The target is AcpK, a bacterial acyl carrier protein of polyketide biosynthesis. The binder is an antibody Fv, and it starts out against a site made of helices and neighboring loops. Every structure and binding effect here is predicted by computation, not measured.

Target sequence: MKREEILPLIHEAIVEVLPELDGHDFQETDSLDALGANSMDRAEIVMIVLEAMNLEIPLVDTFGPQNLGELARHLADKTAVAR

Starting binder: VH: QVQLVQSGAEVKKPGSSVKVSCKASGYTFKTYSLHWVRQAPGQGLEWIGYILPEYGFAEYNQKFKDKATITADESTNTAYMELSSLRSEDTAVYYCARRRGPFGYWGQGTLVTVSS VL: DIQMTQSPSTLSASVGDRVTITCSASSSVSSVHWYQQKPGKAPKLLIYTTSKLESGVPARFSGSGSGTEFTLTISSLQPDDFATYYCHQHRRLPATFGQGTKVEVK

Predicted structure:
């Protein structure tokens, strides 16, 4: 999956976990922490995205990205190997 | 349809332990946190903790960290909560709940009665 | 820990009354959720994110507030609305509930 296809999945997962952000204009430079996600919220958001991508990787392999754009690129790189 | 079906009522003696189950259906079990909430007779709701089923990772309300142990079995889509060293004050209805922002889905509750 | 304090603890009302329940947080929270509970039943989500109605919840229920003060309002109480109501926050762990407000007949 391309990074651009993953970003909408990330946005949808954020709204599912943090409904107060419905209609928010997400930027690639947004961080989950600054959007109000605690550690439990982050884990849930990422697990929802991984399921939507049909990507089976350990949650620890999703750590490192500092913002939504980096997260999308990181996950896209993970699908390139499975292709 | 999301459903959370809990194990039946238990009557226990002080000092024993109990393990309550919560079987989930209608969603992908591993992708959501599963929470436990208790309600003592005539009292309000208290959050106990949660588990991330895929990893077996659990976090607890400090009040319950030495009382409750939360686990999950992905092969059966079932979460468990074990209460140890039971005392009469542990008598309560114990609910499991799945989070979707708020707690939108609840089990029917399991009454645990601790008496001599 | 964030303490959630509801007022009143018990409220007597008649069908048709406007009912208001308040929830005060010990420190600012971004939003609260409201649940209805009837005897012998699990809580049922009514309002999430302070003001959004859960699917299937009648329009007579509404929520508002911000910061530390939040309200649940029932515009015209119906027989099905006699129950206990709880506010809830989970933005800061541990998740905490208000102590409950029982709405009873008369």
């Amino acid at each position: 999956m391309k990074r651009e296809e993953i970003l909408p999945l990330i946005h949808e997962a954020i709204v599912e976990v943090l409904p107060e952000l419905d209609g928010h204009d997400f930027q690639e430079t947004d961080s989950l922490d600054a959007l109000g996600a605690n550690s439990m919220d982050r884990a849930e958001i990422v697990m929802i995205v991984l399921e939507a991508m049909n990507l089976e990787i350990p949650l620890v392999d999703t750590f490192g990205p500092q913002n939504l754009g980096e997260l999308a690129r990181h996950l896209a790189d993970k699908t390139a190997v499975a292709r | 349809q999301v459903q959370l079906v809990q194990s039946g009522a238990e009557v226990k003696k002080p000092g024993s332990s109990v393990k309550v189950s919560c079987k989930a259906s209608g969603y992908t079990f591993k992708t959501y946190s599963l929470h436990w909430v208790r309600q003592a007779p005539g009292q309000g709701l208290e959050w106990i903790g949660y588990i991330l089923p895929e990893y077996g990772f659990a976090e607890y309300n400090q009040k319950f960290k030495d009382k409750a142990t939360i686990t999950a079995d992905e092969s059966t889509n079932t979460a468990y909560m074990e209460l140890s060293s039971l005392r009469s004050e542990d008598t309560a209805v114990y609910y499991c709940a799945r989070r979707r922002g708020p707690f939108g889905y609840w089990g029917q509750g399991t009454l645990v009665t601790v008496s001599s | 820990d964030i303490q959630m304090t509801q007022s009143p603890s018990t409220l007597s009302a008649s069908v048709g009354d406007r009912v208001t329940i308040t929830c005060s947080a010990s420190s600012s929270v971004s939003s609260v959720h409201w649940y209805q509970q009837k005897p012998g039943k699990a809580p049922k989500l009514l309002i999430y994110t302070t003001s959004k109605l859960e699917s299937g919840v009648p329009a007579r229920f509404s929520g508002s507030g911000s910061g530390t003060e939040f309200t649940l309002t029932i515009s015209s109480l119906q027989p099905d609305d006699f129950a206990t109501y709880y506010c809830h926050q989970h933005r800061r762990l541990p998740a905490t509930f208000g102590q409950g407000t029982k709405v009873e007949v008369k």

Numbering is sequential along each chain, not by an antibody scheme. Binder residues are marked heavy or light; unmarked residues are the target's. Initially, the heavy chain meets E16 and a stretch from M40 to L59, while the light chain meets P19, E20, N38 and D41. Each step mutates the template, the best design so far.

Problem: Heavy Y32, in CDR-H1, hydrogen-bonds to E16 and rests against E16 and I48. Where is heavy Y32R predicted to land relative to the starting template?

Solution: Far above it, so it becomes the template. Arginine keeps the I48 contact and forms salt bridges with E16 and E51, while heavy R98 also pairs with E16. A long, positive side chain probably suits this spot between glutamates.

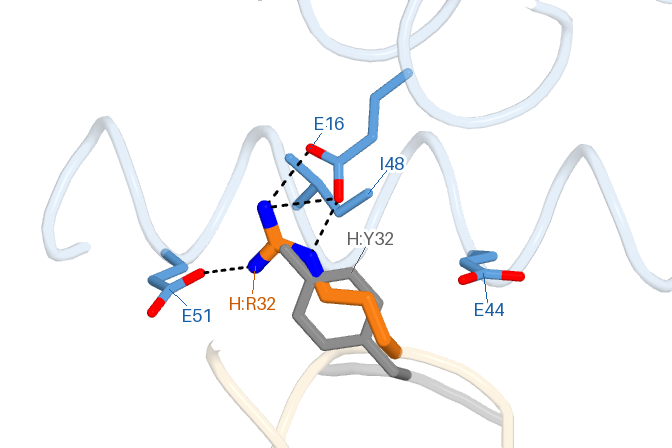
Heavy Y32R with E16, E44, I48 and E51; close-ups show the old side chain in gray, the new in orange and target residues in blue. In every panel, a dashed line is a polar contact in that particular model; the text goes by what most predictions agree on, which may be fewer bonds.

Problem: Heavy R32 now links E16, E51 and I48. Could heavy R32N cost the binder some predicted grip?

Solution: Yes, it loosens greatly, and the template stands. Asparagine makes no lasting contact, and heavy R98 loses E16. It likely lacks both the reach and the charge needed here.

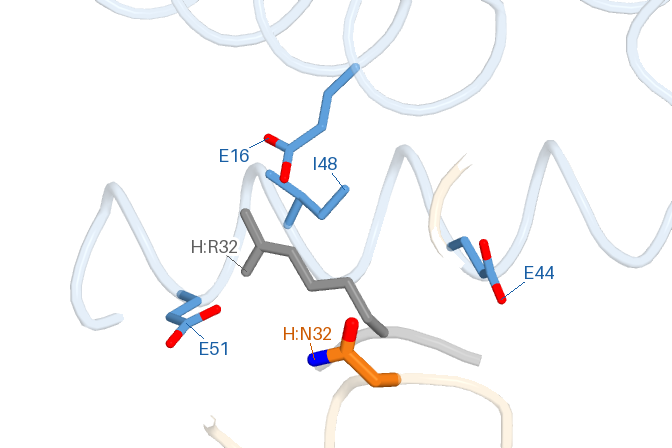
Heavy R32N with E16, E44, I48 and E51.

Problem: Heavy R32F/light H90N replaces that same arginine and a CDR-L3 histidine whose backbone hydrogen-bonds to N38. Is binding expected to be weaker or stronger?

Solution: Much weaker, most likely, so neither mutation stays. The model cannot place this binder reliably. Losing the arginine's charge is a plausible cause, but the mutations are not separated.

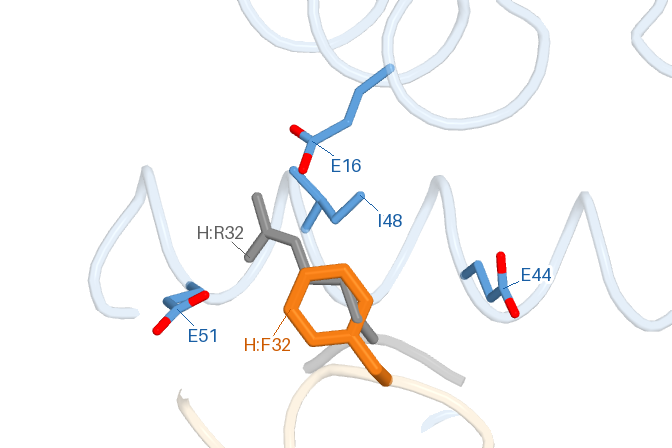
Heavy R32F with E16, E44, I48 and E51.

Problem: Heavy F57, in CDR-H2, has no stable contact; light R91, in CDR-L3, pairs with E20 and D41 and hydrogen-bonds to the G36 backbone. If heavy F57Y/light R91L were made, would it be expected to lose grip?

Solution: Yes, and the template is unchanged. The tyrosine finds no partner, the leucine offers only a backbone hydrogen bond to N38, and heavy R99 loses E44. The missing salt bridges may contribute, though either mutation could be responsible.

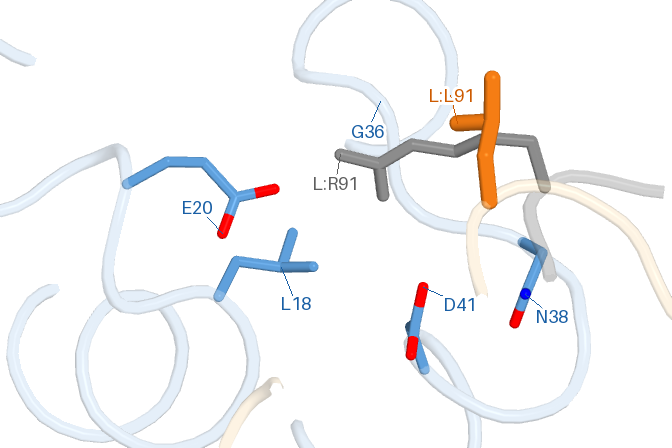
Light R91L with L18, E20, G36, N38 and D41.

Problem: Heavy R98, in CDR-H3, pairs with E16; framework residue light Y48 currently has no steady partner. Would heavy R98L/light Y48F help or hurt the modelled interaction?

Solution: Hurt, badly, and both are dropped. Phenylalanine settles against P19, but leucine loses E16, and heavy R32 loses E51. The cost could come from either mutation or from disturbed neighbors.

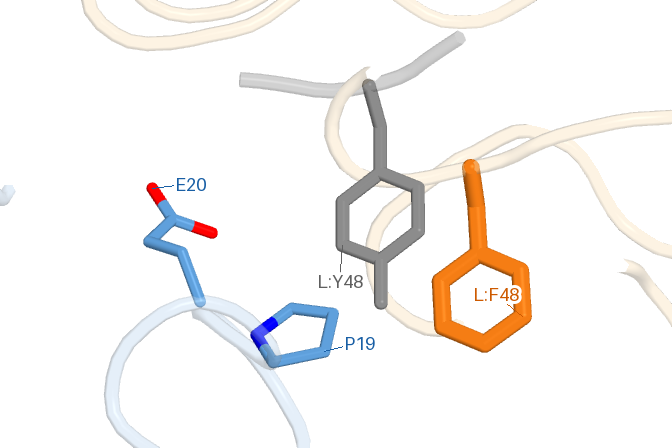
Light Y48F with P19 and E20.

Problem: Heavy G101, in CDR-H3, shares a backbone hydrogen bond with V17, and light Y48 remains unengaged. Where is heavy G101R/light Y48R predicted to land?

Solution: Far below the template, which stays. Heavy R101 lies against P19 without the backbone bond, light R48 only grazes P19, and light R91 loses E20. Neither new arginine finds an acid, and replacing glycine may strain the loop.

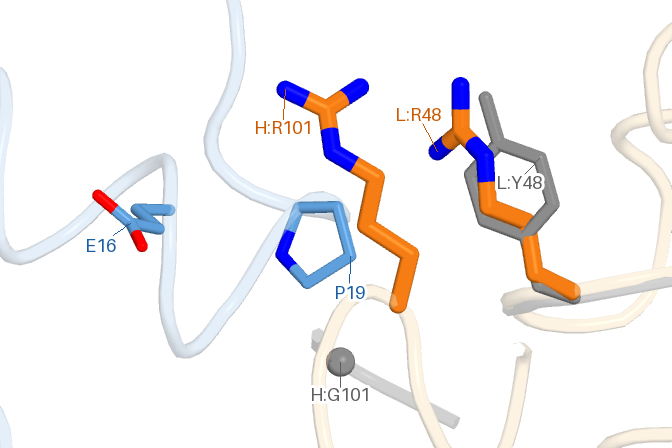
Heavy G101R/light Y48R with E16 and P19, the old binder overlaid on the new pose.

Problem: Heavy L52, in CDR-H2, nestles against A43, E44 and M47. Could heavy L52Y cost some predicted grip?

Solution: Yes, so leucine stays. Tyrosine keeps those contacts and adds a hydrogen bond to the M40 backbone. The contacts do not explain the loss; the ring may be too bulky.

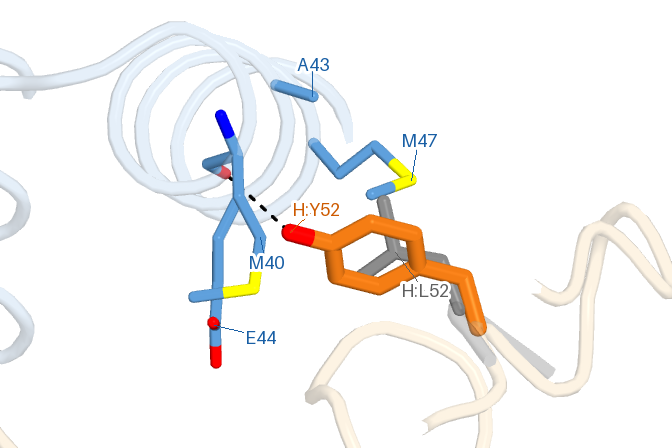
Heavy L52Y with M40, A43, E44 and M47.

Problem: Heavy T28, in CDR-H1, leans on E51. Should heavy T28V bind more weakly or more strongly in the model?

Solution: More weakly, and threonine stays. Valine touches E51 too, so the contacts give no clear reason. A hydroxyl may suit a charged neighbor better than a methyl does.

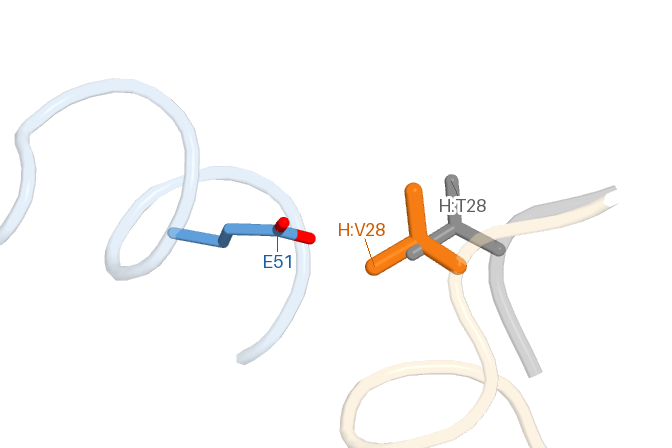
Heavy T28V with E51.

Problem: Heavy E54, in CDR-H2, only brushes M47. If heavy E54R were made, would it be expected to lose grip?

Solution: No, its predicted grip tightens, making it the template. Arginine lies along M47 and L50, pairs with E51 and E56, and hydrogen-bonds to the L55 backbone. Heavy K30 joins both acids, although heavy T31 and heavy R32 give up their polar bonds to E51. Reversing the charge probably turns repulsion into attraction.

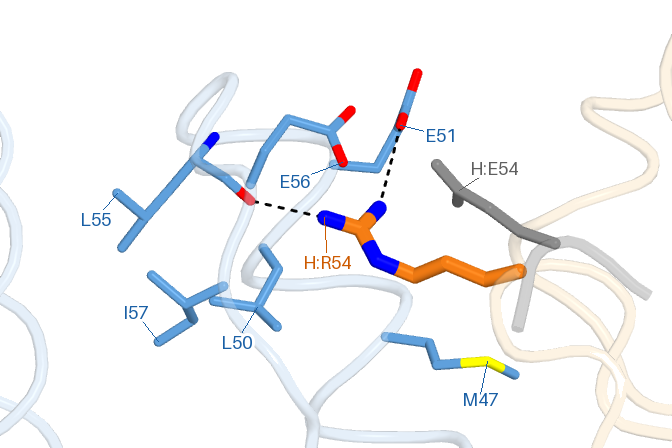
Heavy E54R with M47, L50, E51, L55, E56 and I57.

Problem: In CDR-H1, heavy K30 pairs with E51 and E56, and heavy T31 touches I48 and E51. Would heavy K30R/T31S help or hurt the modelled interaction?

Solution: Help, and both carry forward. Arginine keeps the salt bridges and also presses against E51; serine touches only E51. Heavy G101 gains a backbone bond with E16. Arginine's broader tip or serine's smaller size may improve the fit, but neither is tested alone.

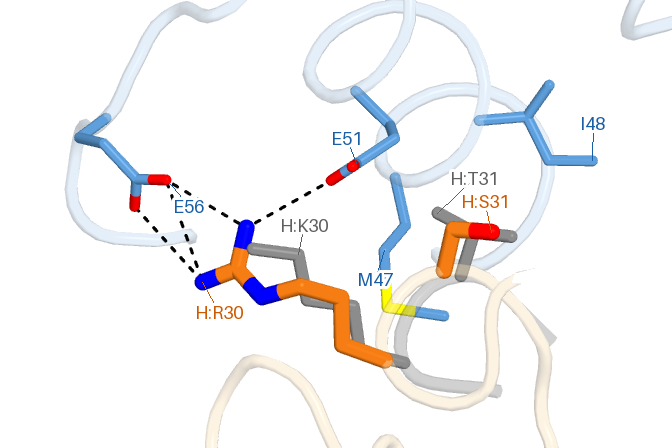
Heavy K30R/T31S with M47, I48, E51 and E56.

Problem: Heavy R54 engages M47, L50, E51, L55 and E56, while light L93, in CDR-L3, covers M40. Where is heavy R54H/light L93G predicted to land?

Solution: Below the template, so both are discarded. Histidine manages only a hydrogen bond to E56, and glycine leaves M40. Lost charge pairing and lost hydrophobic contact could each contribute.

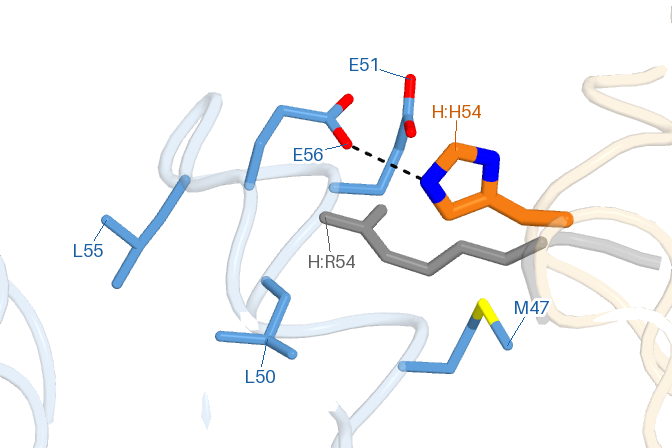
Heavy R54H with M47, L50, E51, L55 and E56.

Problem: Light H90 hydrogen-bonds to N38 through its backbone. Could light H90D cost some predicted grip?

Solution: No, it stays about as before, and the template is retained. Aspartate makes the same bond, which presumably depends little on the side chain.

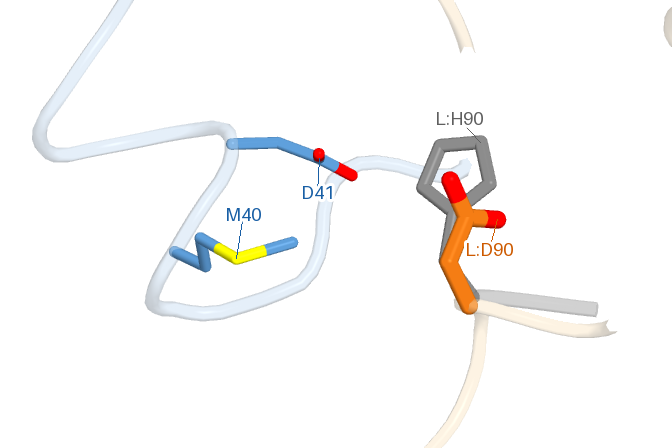
Light H90D with M40 and D41.

Problem: Heavy Y55, in CDR-H2, sits against M47, P58 and L59 and hydrogen-bonds to the I57 backbone. Light R91 now bonds to G36, N38 and D41. Is heavy Y55F/light R91Y expected to bind more weakly or more strongly?

Solution: Probably neither, so the template holds. Phenylalanine loses the hydrogen bond but adds L50, and tyrosine keeps only the backbone bond to N38. Extra packing may offset the polar losses; evidently light R91 is not indispensable in the model.

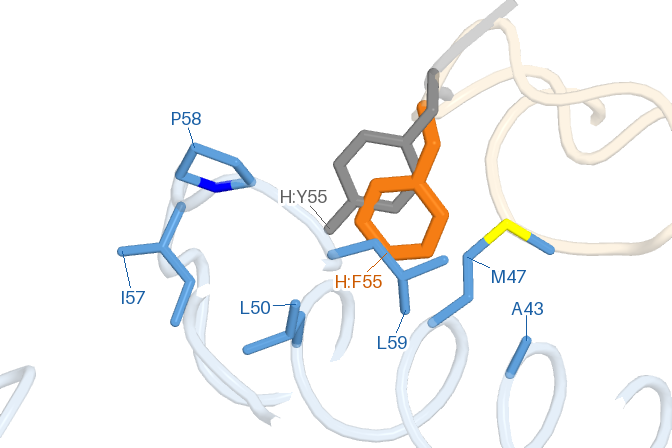
Heavy Y55F with A43, M47, L50, I57, P58 and L59.

Problem: Heavy Y50, in CDR-H2, and light L93 both touch M40. If heavy Y50W/light L93M were made, would it be expected to lose grip?

Solution: Yes, and neither is kept. Tryptophan still touches M40, but methionine merely skims N38. Heavy H35 also loses M40, and light H90 loses N38. Together, the replacements may distort the pocket around M40.

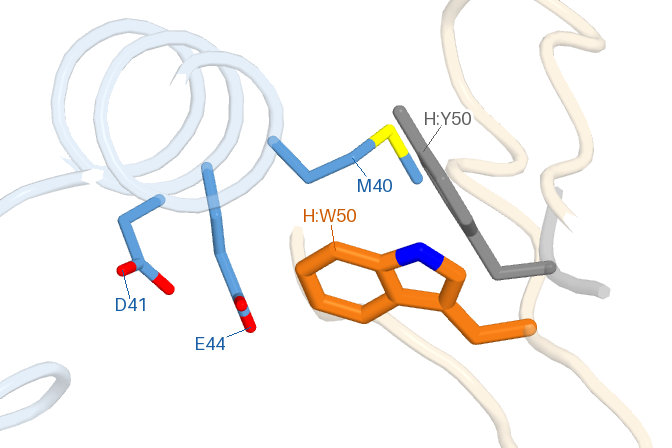
Heavy Y50W with M40, D41 and E44.

Problem: Heavy R98 pairs with E16, and light S31, in CDR-L1, hardly reaches E20. Would heavy R98G/light S31Y help or hurt the modelled interaction?

Solution: Neither, really, and the template remains. Glycine loses E16, while tyrosine lies against E20 and hydrogen-bonds to it. These effects may cancel, or the heavy R98 salt bridge may matter little, so its loss need not explain the earlier heavy R98L/light Y48F result.

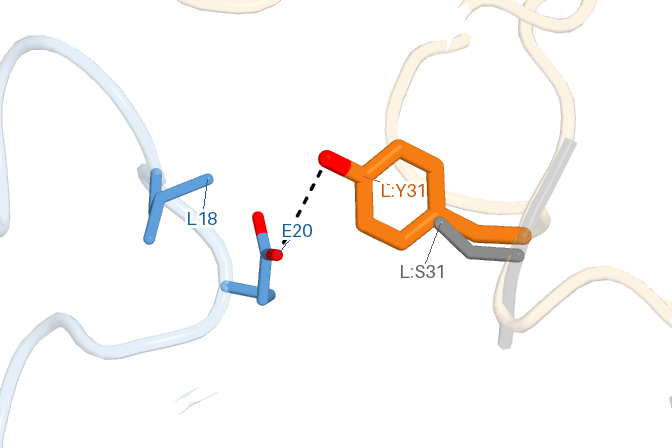
Light S31Y with L18 and E20.

The best design carries heavy K30R/T31S/Y32R/E54R. It is predicted to bind far better than the start, with a confidently modelled interface.

Final binder: VH: QVQLVQSGAEVKKPGSSVKVSCKASGYTFRSRSLHWVRQAPGQGLEWIGYILPRYGFAEYNQKFKDKATITADESTNTAYMELSSLRSEDTAVYYCARRRGPFGYWGQGTLVTVSS VL: DIQMTQSPSTLSASVGDRVTITCSASSSVSSVHWYQQKPGKAPKLLIYTTSKLESGVPARFSGSGSGTEFTLTISSLQPDDFATYYCHQHRRLPATFGQGTKVEVK

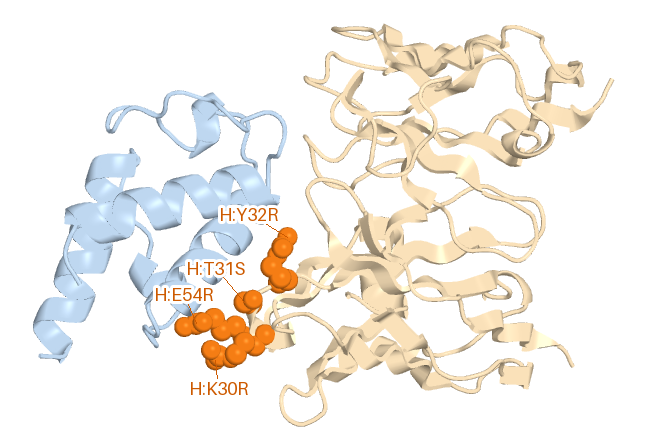
The final complex, target in pale blue and binder in pale orange, with side chains that differ from the start as orange spheres.

The predictions favor long, positive side chains placed within reach of this target's acids. The clearest cases are heavy R32, between E16 and E44, and heavy R54, at E51 and E56, both of which also lie against hydrophobic residues. Heavy R30 reinforces the latter pair, and heavy R99 meets D41 and E44. Small polar residues fit alongside: heavy T28 and heavy S31 at E51, and heavy S33 at E44.

The nonpolar surface is served by leucine at heavy 52 against M47, an aromatic ring at heavy 55 against P58 and L59, and heavy H35, heavy Y50 and light L93 around M40. Light 90 tolerates aspartate, while losses at light 91 or heavy 98 are tolerated in some combinations.

The predictions discourage short or neutral residues at heavy 32, glutamate at heavy 54, valine at heavy 28 and tyrosine at heavy 52. On the weaker evidence of paired mutations, they also discourage reshaping the M40 pocket, replacing light Y48 or heavy G101, and adding arginines that find no acidic partner.